Mutational study of a minibinder against a Maribacter racemase family protein

The target was an aspartate/glutamate racemase family protein from Maribacter, with the sequence: MTRVGVLGTTGTILAKVYPEVLSKYGIEVIQPSEDIQDLFVHPSIYDTRYGIKAFSNPVHQKAKENLSMAATYLSRKGAQAVILGCTEIPLAIQYEKIENSLIIDATTVLASALIRESKKMEQLV

The starting design was a minibinder of 78 residues: SIAKKLKKILEKNADKIAAKQLKAMKKEFQKRKKEGGKGVLSEEEKEFVRETYEALKRGKESEMSLEEMEELFLNALQ

The two are predicted to dock like this:
């Protein structure tokens, strides 16, 4: 069974989207444990002292380290790849591999699709 | 490789993924508007547009300004 990790916000839309799509291809999605999400992923995006939303040029070192720890966790759980599913995370994870896992940035592909679909929806008026 | 396979899967399904997300946003936008809200983006919706803008900027995929993108999304959610 192919196993793939996903890093993203605690928000449900992106996490539900990747499991829904990938399960159709026989891919098991691995998510951070509640503790890893709450202590390392969520604050790296949202914490006002070091989160990417507060400090993004450059990204704070603590956010980089915490997100790399979360990616390592997914790799050690057997993920063959880790998908970056939140648009902030690629700012902190700019390498292509961590341990035995490839890093896949999905945010550009999704963002391009959102523009195309928004234009379609705008024109339906 | 697994990376190429995943990228192809995500690219193949990207428009479906985006459409599902936009339909959910439109439902919430129109519900708020129907309940007496103004026809403007919420703070959460603005944040989503900014994230989309930053992702495209990093990928060098668009020359659309943030303001143009906000207007595009606003019009799409009407």
């Amino acid at each position: 069974m192919t196993r793939v990790g996903v890093l993203g916000t605690t928000g449900t839309i992106l996490a539900k989207v990747y499991p829904e799509v990938l399960s159709k291809y026989g891919i098991e999605v691995i998510q951070p444990s509640e503790d890893i999400q709450d202590l390392f992923v969520h604050p790296s995006i949202y914490d006002t002292r070091y989160g990417i939303k507060a400090f993004s040029n450059p990204v704070h070192q603590k956010a980089k380290e915490n997100l790399s720890m979360a990616a390592t966790y997914l790799s050690r759980k057997g993920a063959q790849a880790v998908i970056l599913g939140c648009t902030e995370i690629p700012l902190a994870i700019q390498y292509e591999k961590i341990e035995n896992s490839l890093i896949i940035d999905a945010t550009t592909v999704l963002a391009s699709a959102l523009i195309r679909e928004s234009k379609k929806m705008e024109q339906l008026v | 490789s697994i990376a190429k396979k995943l990228k192809k899967i995500l690219e193949k399904n990207a428009d479906k993924i985006a459409a599902k997300q936009l339909k959910a946003m439109k439902k919430e936008f129109q519900k708020r508007k129907k309940e007496g809200g103004k026809g403007v983006l919420s703070e959460e919706e603005k944040e989503f547009v900014r994230e989309t803008y930053e992702a495209l900027k990093r990928g060098k995929e668009s020359e659309m300004s943030l303001e143009e993108m906000e207007e595009l999304f606003l019009n799409a959610l009407q």

However plausible they appear, all structures and binding effects described here were computed, not measured.

The first mutant combined A14Q and L22F, and predicted affinity fell sharply. In binder helix 1, Ala14 had only grazed the target, whereas Gln14 packed against target Val109 and Ala113 and hydrogen-bonded to Arg116. Binder Phe22 kept the leucine's target partners, Leu114, Glu117, Ser118 and Met121. Although binder Lys26 lost Met121, the contacts did not explain so large a fall.

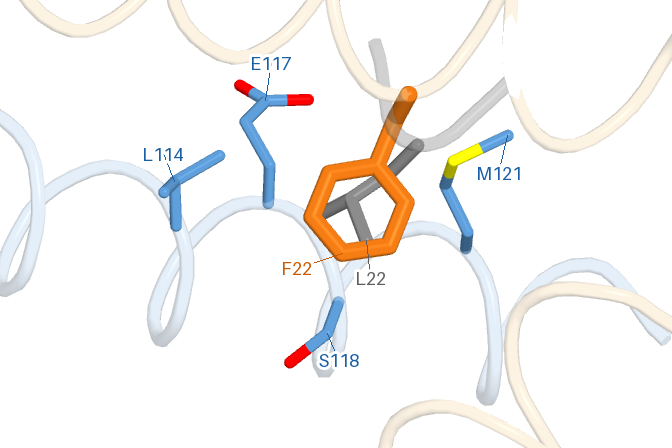
L22F beside target Leu114, Glu117, Ser118 and Met121, with the old side chain gray, the new one orange and target residues blue. In every panel, a dashed line is a polar contact in that particular model; some don't hold up in repeat predictions, and the text doesn't count them.

E61R with A76I was predicted to be tolerated, ranking level with the starting design. In a binder loop, Arg61 retained target Thr108 and added a hydrogen bond to Ser112. In helix 3, Ile76 reached beyond target Ser118 to Met121 and Glu122. Binder Leu72 and Phe73 both lost target Ile115, which may have cancelled these gains.

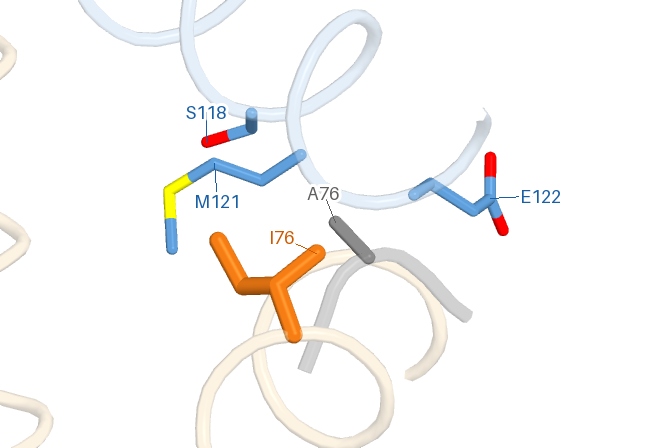
A76I with target Ser118, Met121 and Glu122.

Predicted affinity held steady with A14K and A19M. Binder Lys14 lay more fully against target Val109 and Ala113 than alanine had, but brought its positive charge near Arg116, perhaps offsetting the packing. Binder Met19 simply kept the alanine's contact with target Glu117.

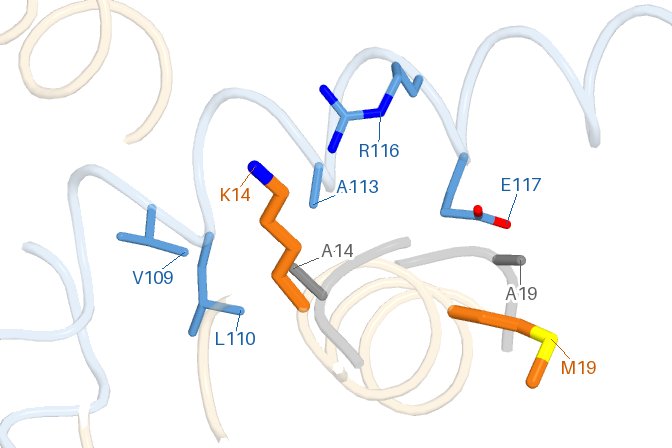
A14K and A19M with target Val109, Leu110, Ala113, Arg116 and Glu117.

The mutant pairing L22F with A76G was inferior by the score. Here binder Phe22 lacked the leucine's contact with target Leu114, and Gly76, having no side chain, only skimmed target Ser118, where alanine had packed. Either loss could have contributed, as could glycine's tendency to destabilize a helix.

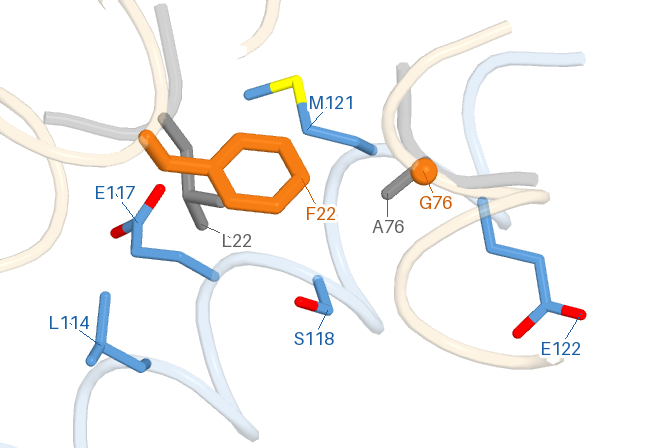
L22F and A76G with target Leu114, Glu117, Ser118, Met121 and Glu122.

I9F and A14M left predicted binding about the same. Binder Phe9 extended from target Tyr25 to the target's Leu22 and Ile27, and binder Met14 settled against target Val109, Leu110 and Ala113. However, binder Ile2, Leu10 and Asn13 lost target Thr2, Tyr18 and Val21, respectively, suggesting that the bulkier residues merely redistributed packing along helix 1.

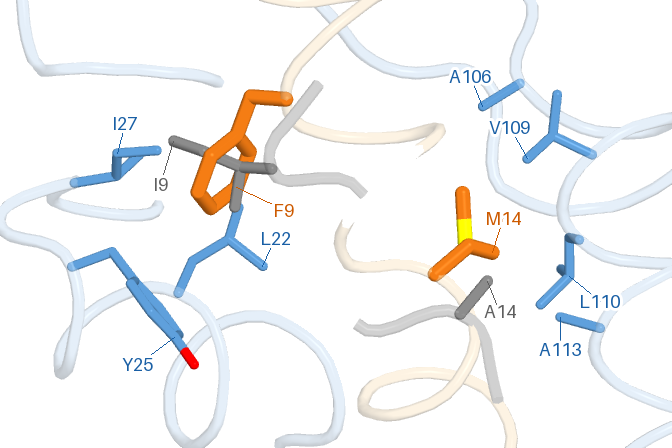
A14M and I9F with target residues including Leu22, Tyr25, Ile27, Val109 and Leu110.

Together, E61Q and A76L were predicted to diminish binding. Binder Gln61 exchanged packing against target Thr108 for a hydrogen bond to Ser112. Binder Leu76 added target Met121 to its Ser118 contact, while binder Lys26 lost Met121. The tolerated Arg61 mutant had kept Thr108, so that loss may have mattered, but neither mutation was isolated.

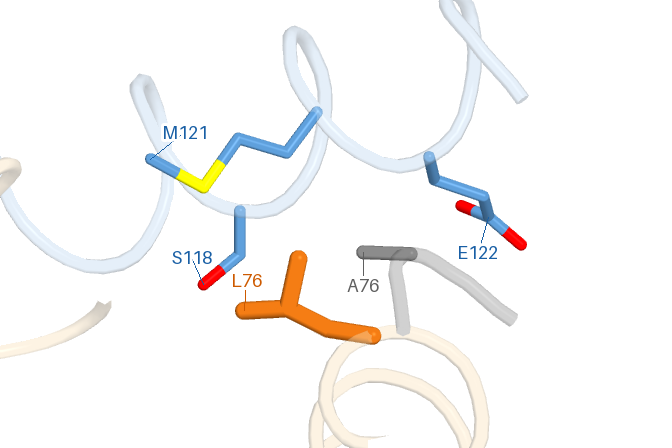
A76L with target Ser118, Met121 and Glu122.

L10K with K12R was predicted to be severely damaging. Binder Leu10 had rested against target Tyr18 and Ile83; lysine kept Ile83 and reached Ala106 but lost Tyr18. Binder Arg12 gave up only the lysine's marginal contact with target Tyr25. Placing a charge in the hydrophobic surroundings of position 10 seemed the likelier cause.

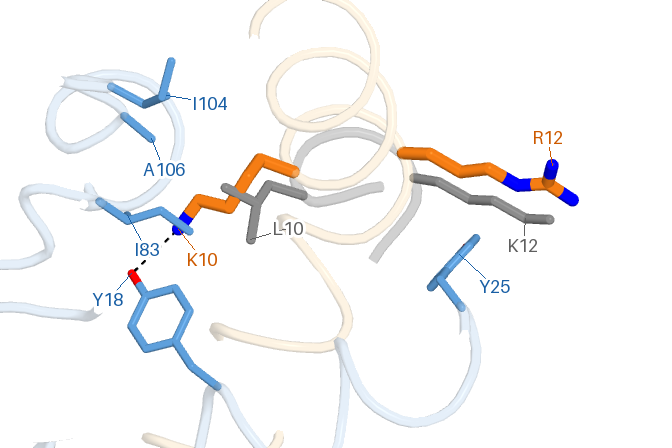
L10K and K12R with target Tyr18, Tyr25, Ile83, Ile104 and Ala106.

A3V and D15G made no appreciable difference to predicted affinity. Binder Val3 packed against target Leu102 and Ile104, which alanine had scarcely reached, while Gly15 forfeited the aspartate's salt bridge to target Arg116. The effects may have balanced, and the starting design remained the running best.

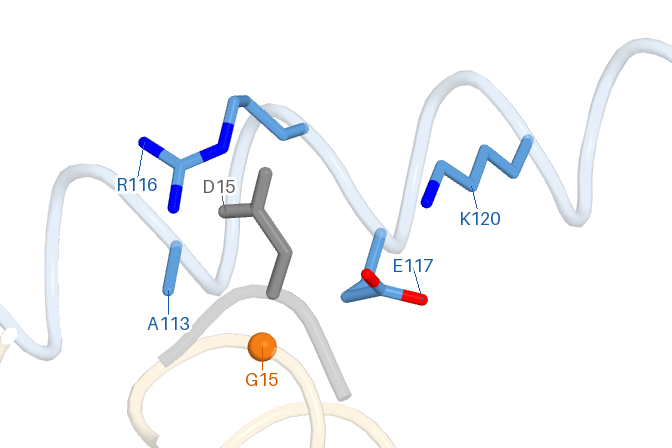
D15G with target Ala113, Arg116, Glu117 and Lys120.

With I17R and L56A, predicted affinity rose. Binder Ile17 had contacted target Val17, Val21 and Leu110, of which arginine kept only Leu110. In helix 2, Leu56 had packed against target Ala111, Ser112 and Ile115, a surface that alanine hardly touched. These local losses did not explain the improvement. The binder may instead have settled differently, since its Leu10, Ala14 and Arg58 gained packing against target Ala106, Leu110 and Pro90, respectively, and its Asp15 no longer lay near the like charge of target Glu117. Both mutations were carried forward in the new running best.

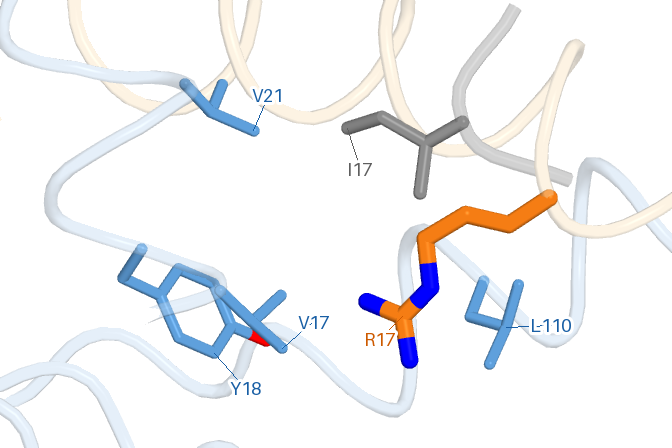
I17R with target Val17, Tyr18, Val21 and Leu110.

Adding A14P and A56G gave a mutant far inferior to that design by the score. Binder Pro14 kept target Val109 but lost Leu110, and Gly56 retained only a faint contact with target Ala111. Binder Leu10 and Arg17 also lost target Ala106 and Leu110, respectively. Proline and glycine both suit helices poorly, so either might have disturbed the binding surface.

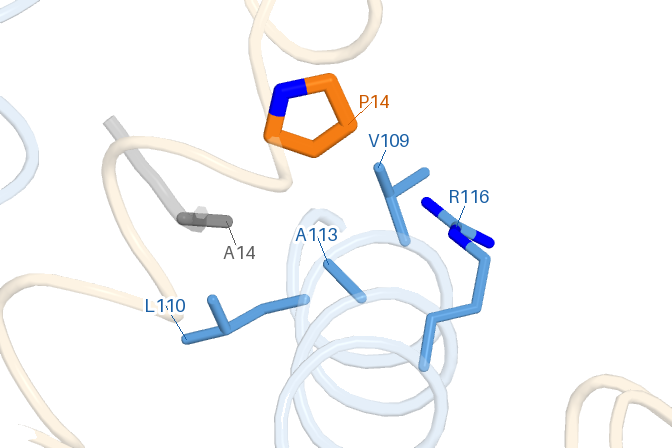
A14P with target Val109, Leu110, Ala113 and Arg116.

A14I and Q21G were predicted to diminish binding greatly. Binder Ile14 kept the alanine's target partners, Val109 and Leu110, while Gly21 lost a slight contact with target Leu114. Nearby, binder Leu10 parted from target Ile83 and Ala106, and binder Arg17 from target Leu110. The branched isoleucine may have displaced helix 1, or the glycine may have loosened it.

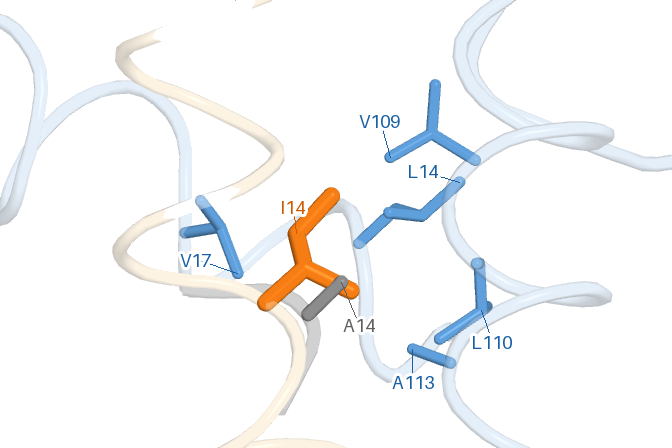
A14I with target Leu14, Val17, Val109, Leu110 and Ala113.

The combination of L22F and A76V was predicted to be tolerated, without displacing the running best. Binder Phe22 preserved the leucine's contacts, and Val76 added target Met121 to Ser118. Elsewhere, binder Leu6 gained packing while Leu10, Ala19 and Lys26 lost some. Phenylalanine could thus apparently be accommodated at position 22, depending on the accompanying mutations.

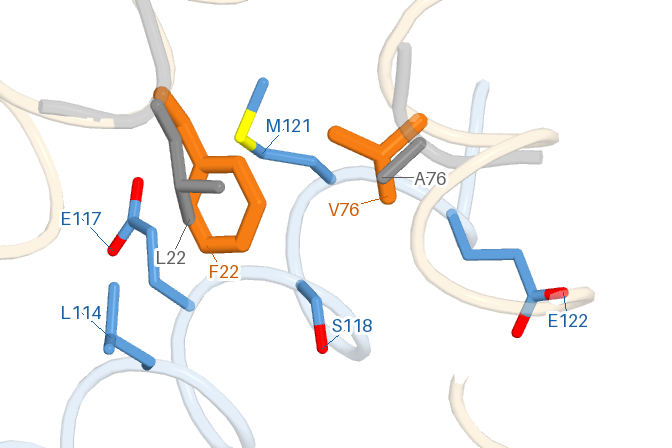
L22F and A76V with target Leu114, Glu117, Ser118, Met121 and Glu122.

When L10G was paired with L72R, predicted affinity fell steeply. Binder Gly10 lost the leucine's packing against target Tyr18, Ile83 and Ala106. In helix 3, Arg72 stayed against target Ser118 and Lys119 and formed a salt bridge with Glu122, which lost its hydrogen bond to binder Asn75. Taken with the L10K mutant, this suggested that position 10 needed a substantial hydrophobic side chain, although it was never mutated alone.

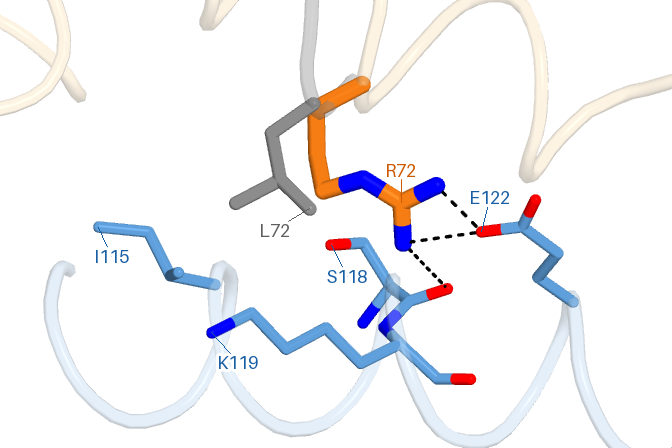
L72R with target Ile115, Ser118, Lys119 and Glu122.

The I2F and D15Y mutant was equivalent to the running best by the score. Binder Phe2 added target Val4 and Gln80 to the isoleucine's contact with Thr2. Binder Tyr15 replaced the salt bridge to target Arg116 with a hydrogen bond and packed against Ala113 and Arg116. Packing lost by binder Leu10 and Phe73 may have offset these additions.

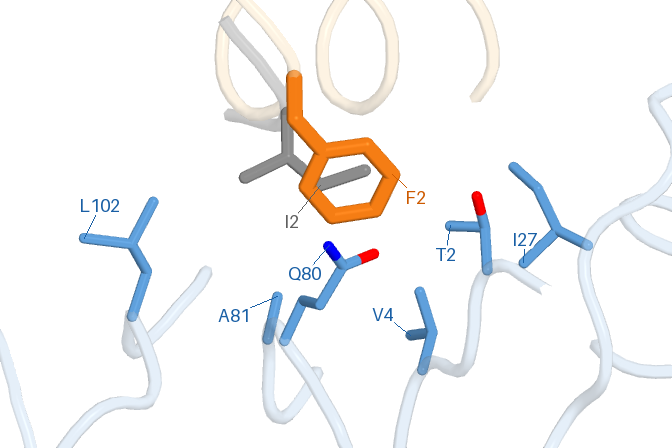
I2F with target Thr2, Val4, Ile27, Gln80, Ala81 and Leu102.

E61K and F73T left predicted affinity essentially unchanged. Binder Lys61 still touched target Ser112 but lacked the hydrogen bond that glutamate made in the running best. Binder Thr73 lost the phenylalanine's packing against target Leu114 and Ser118. Neither interaction therefore appeared essential.

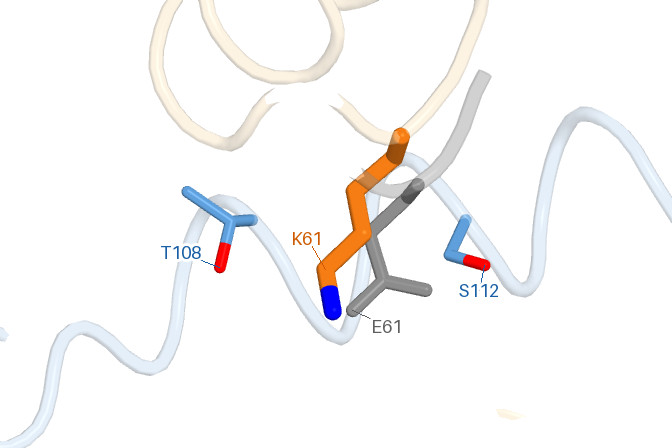
E61K with target Thr108 and Ser112.

I2L and N13L were predicted to boost binding. Binder Leu2 kept target Thr2 and added Gln80, while binder Leu13 kept the asparagine's contact with target Val21 and added Tyr18. Leucine favors helices and plausibly suited this nonpolar patch better than asparagine, though the mutations could not be credited separately. Despite lost contacts between binder Leu10 and target Ile83, and binder Ala19 and target Glu117, this mutant became the running best.

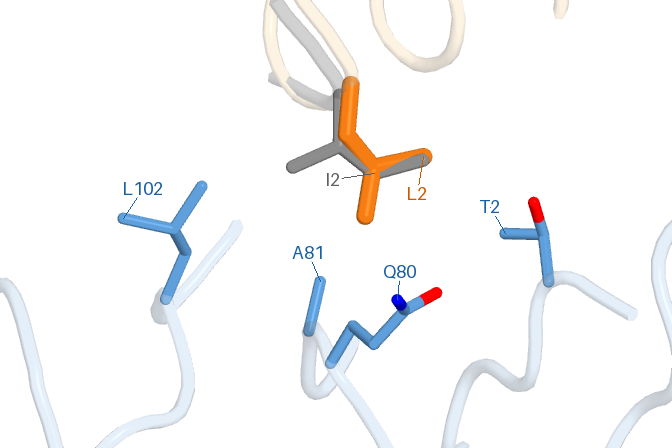
I2L with target Thr2, Gln80, Ala81 and Leu102.

The best design overall carried I2L, N13L, I17R and L56A. It was far superior to the starting design by the score, and its interface was predicted with confidence. Its sequence was: SLAKKLKKILEKLADKRAAKQLKAMKKEFQKRKKEGGKGVLSEEEKEFVRETYEAAKRGKESEMSLEEMEELFLNALQ

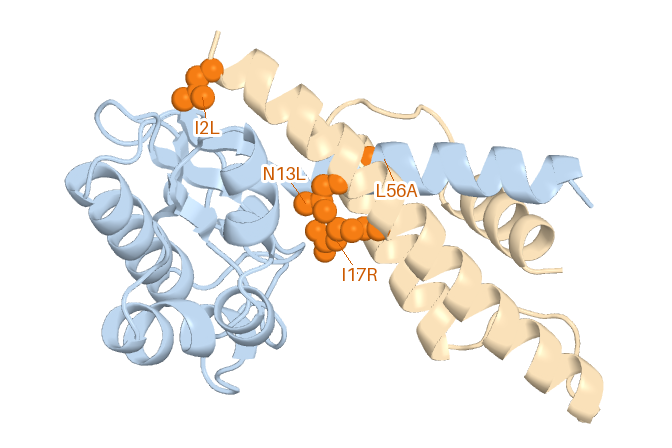
The whole final complex, with the target pale blue, the binder pale orange and side chains that differ from the start as orange spheres.

The predictions favored a largely hydrophobic face on binder helix 1. Leucines at positions 2, 6, 10 and 13, with Ile9, covered a target surface including Thr2, Val4, Tyr18, Val21, Tyr25 and Ala106. Binder Ala14, Ala18 and Leu22 followed the target helix from Val109 to Met121, supported by Phe48 and Thr52 of binder helix 2 and Met69, Leu72 and Ala76 of helix 3. Arginine at position 17 and alanine at 56 were favored as a pair. Polar links joined binder Asp15, Arg58, Glu61 and Asn75 to target Arg116, Asp105, Ser112 and Glu122, respectively, although positions 15 and 61 accepted some quite different residues.

With the caveat that mutations always came in pairs, the predictions argued against lysine or glycine at binder position 10, and against proline, isoleucine or glutamine at 14, where lysine and methionine were tolerated. New helical glycines accompanied a fall in predicted affinity everywhere they were tried except position 15, and larger side chains at 9, 22 and 76 brought no net gain. What they favored most consistently was keeping leucine at position 10, within an intact helix lined with medium-sized aliphatic side chains.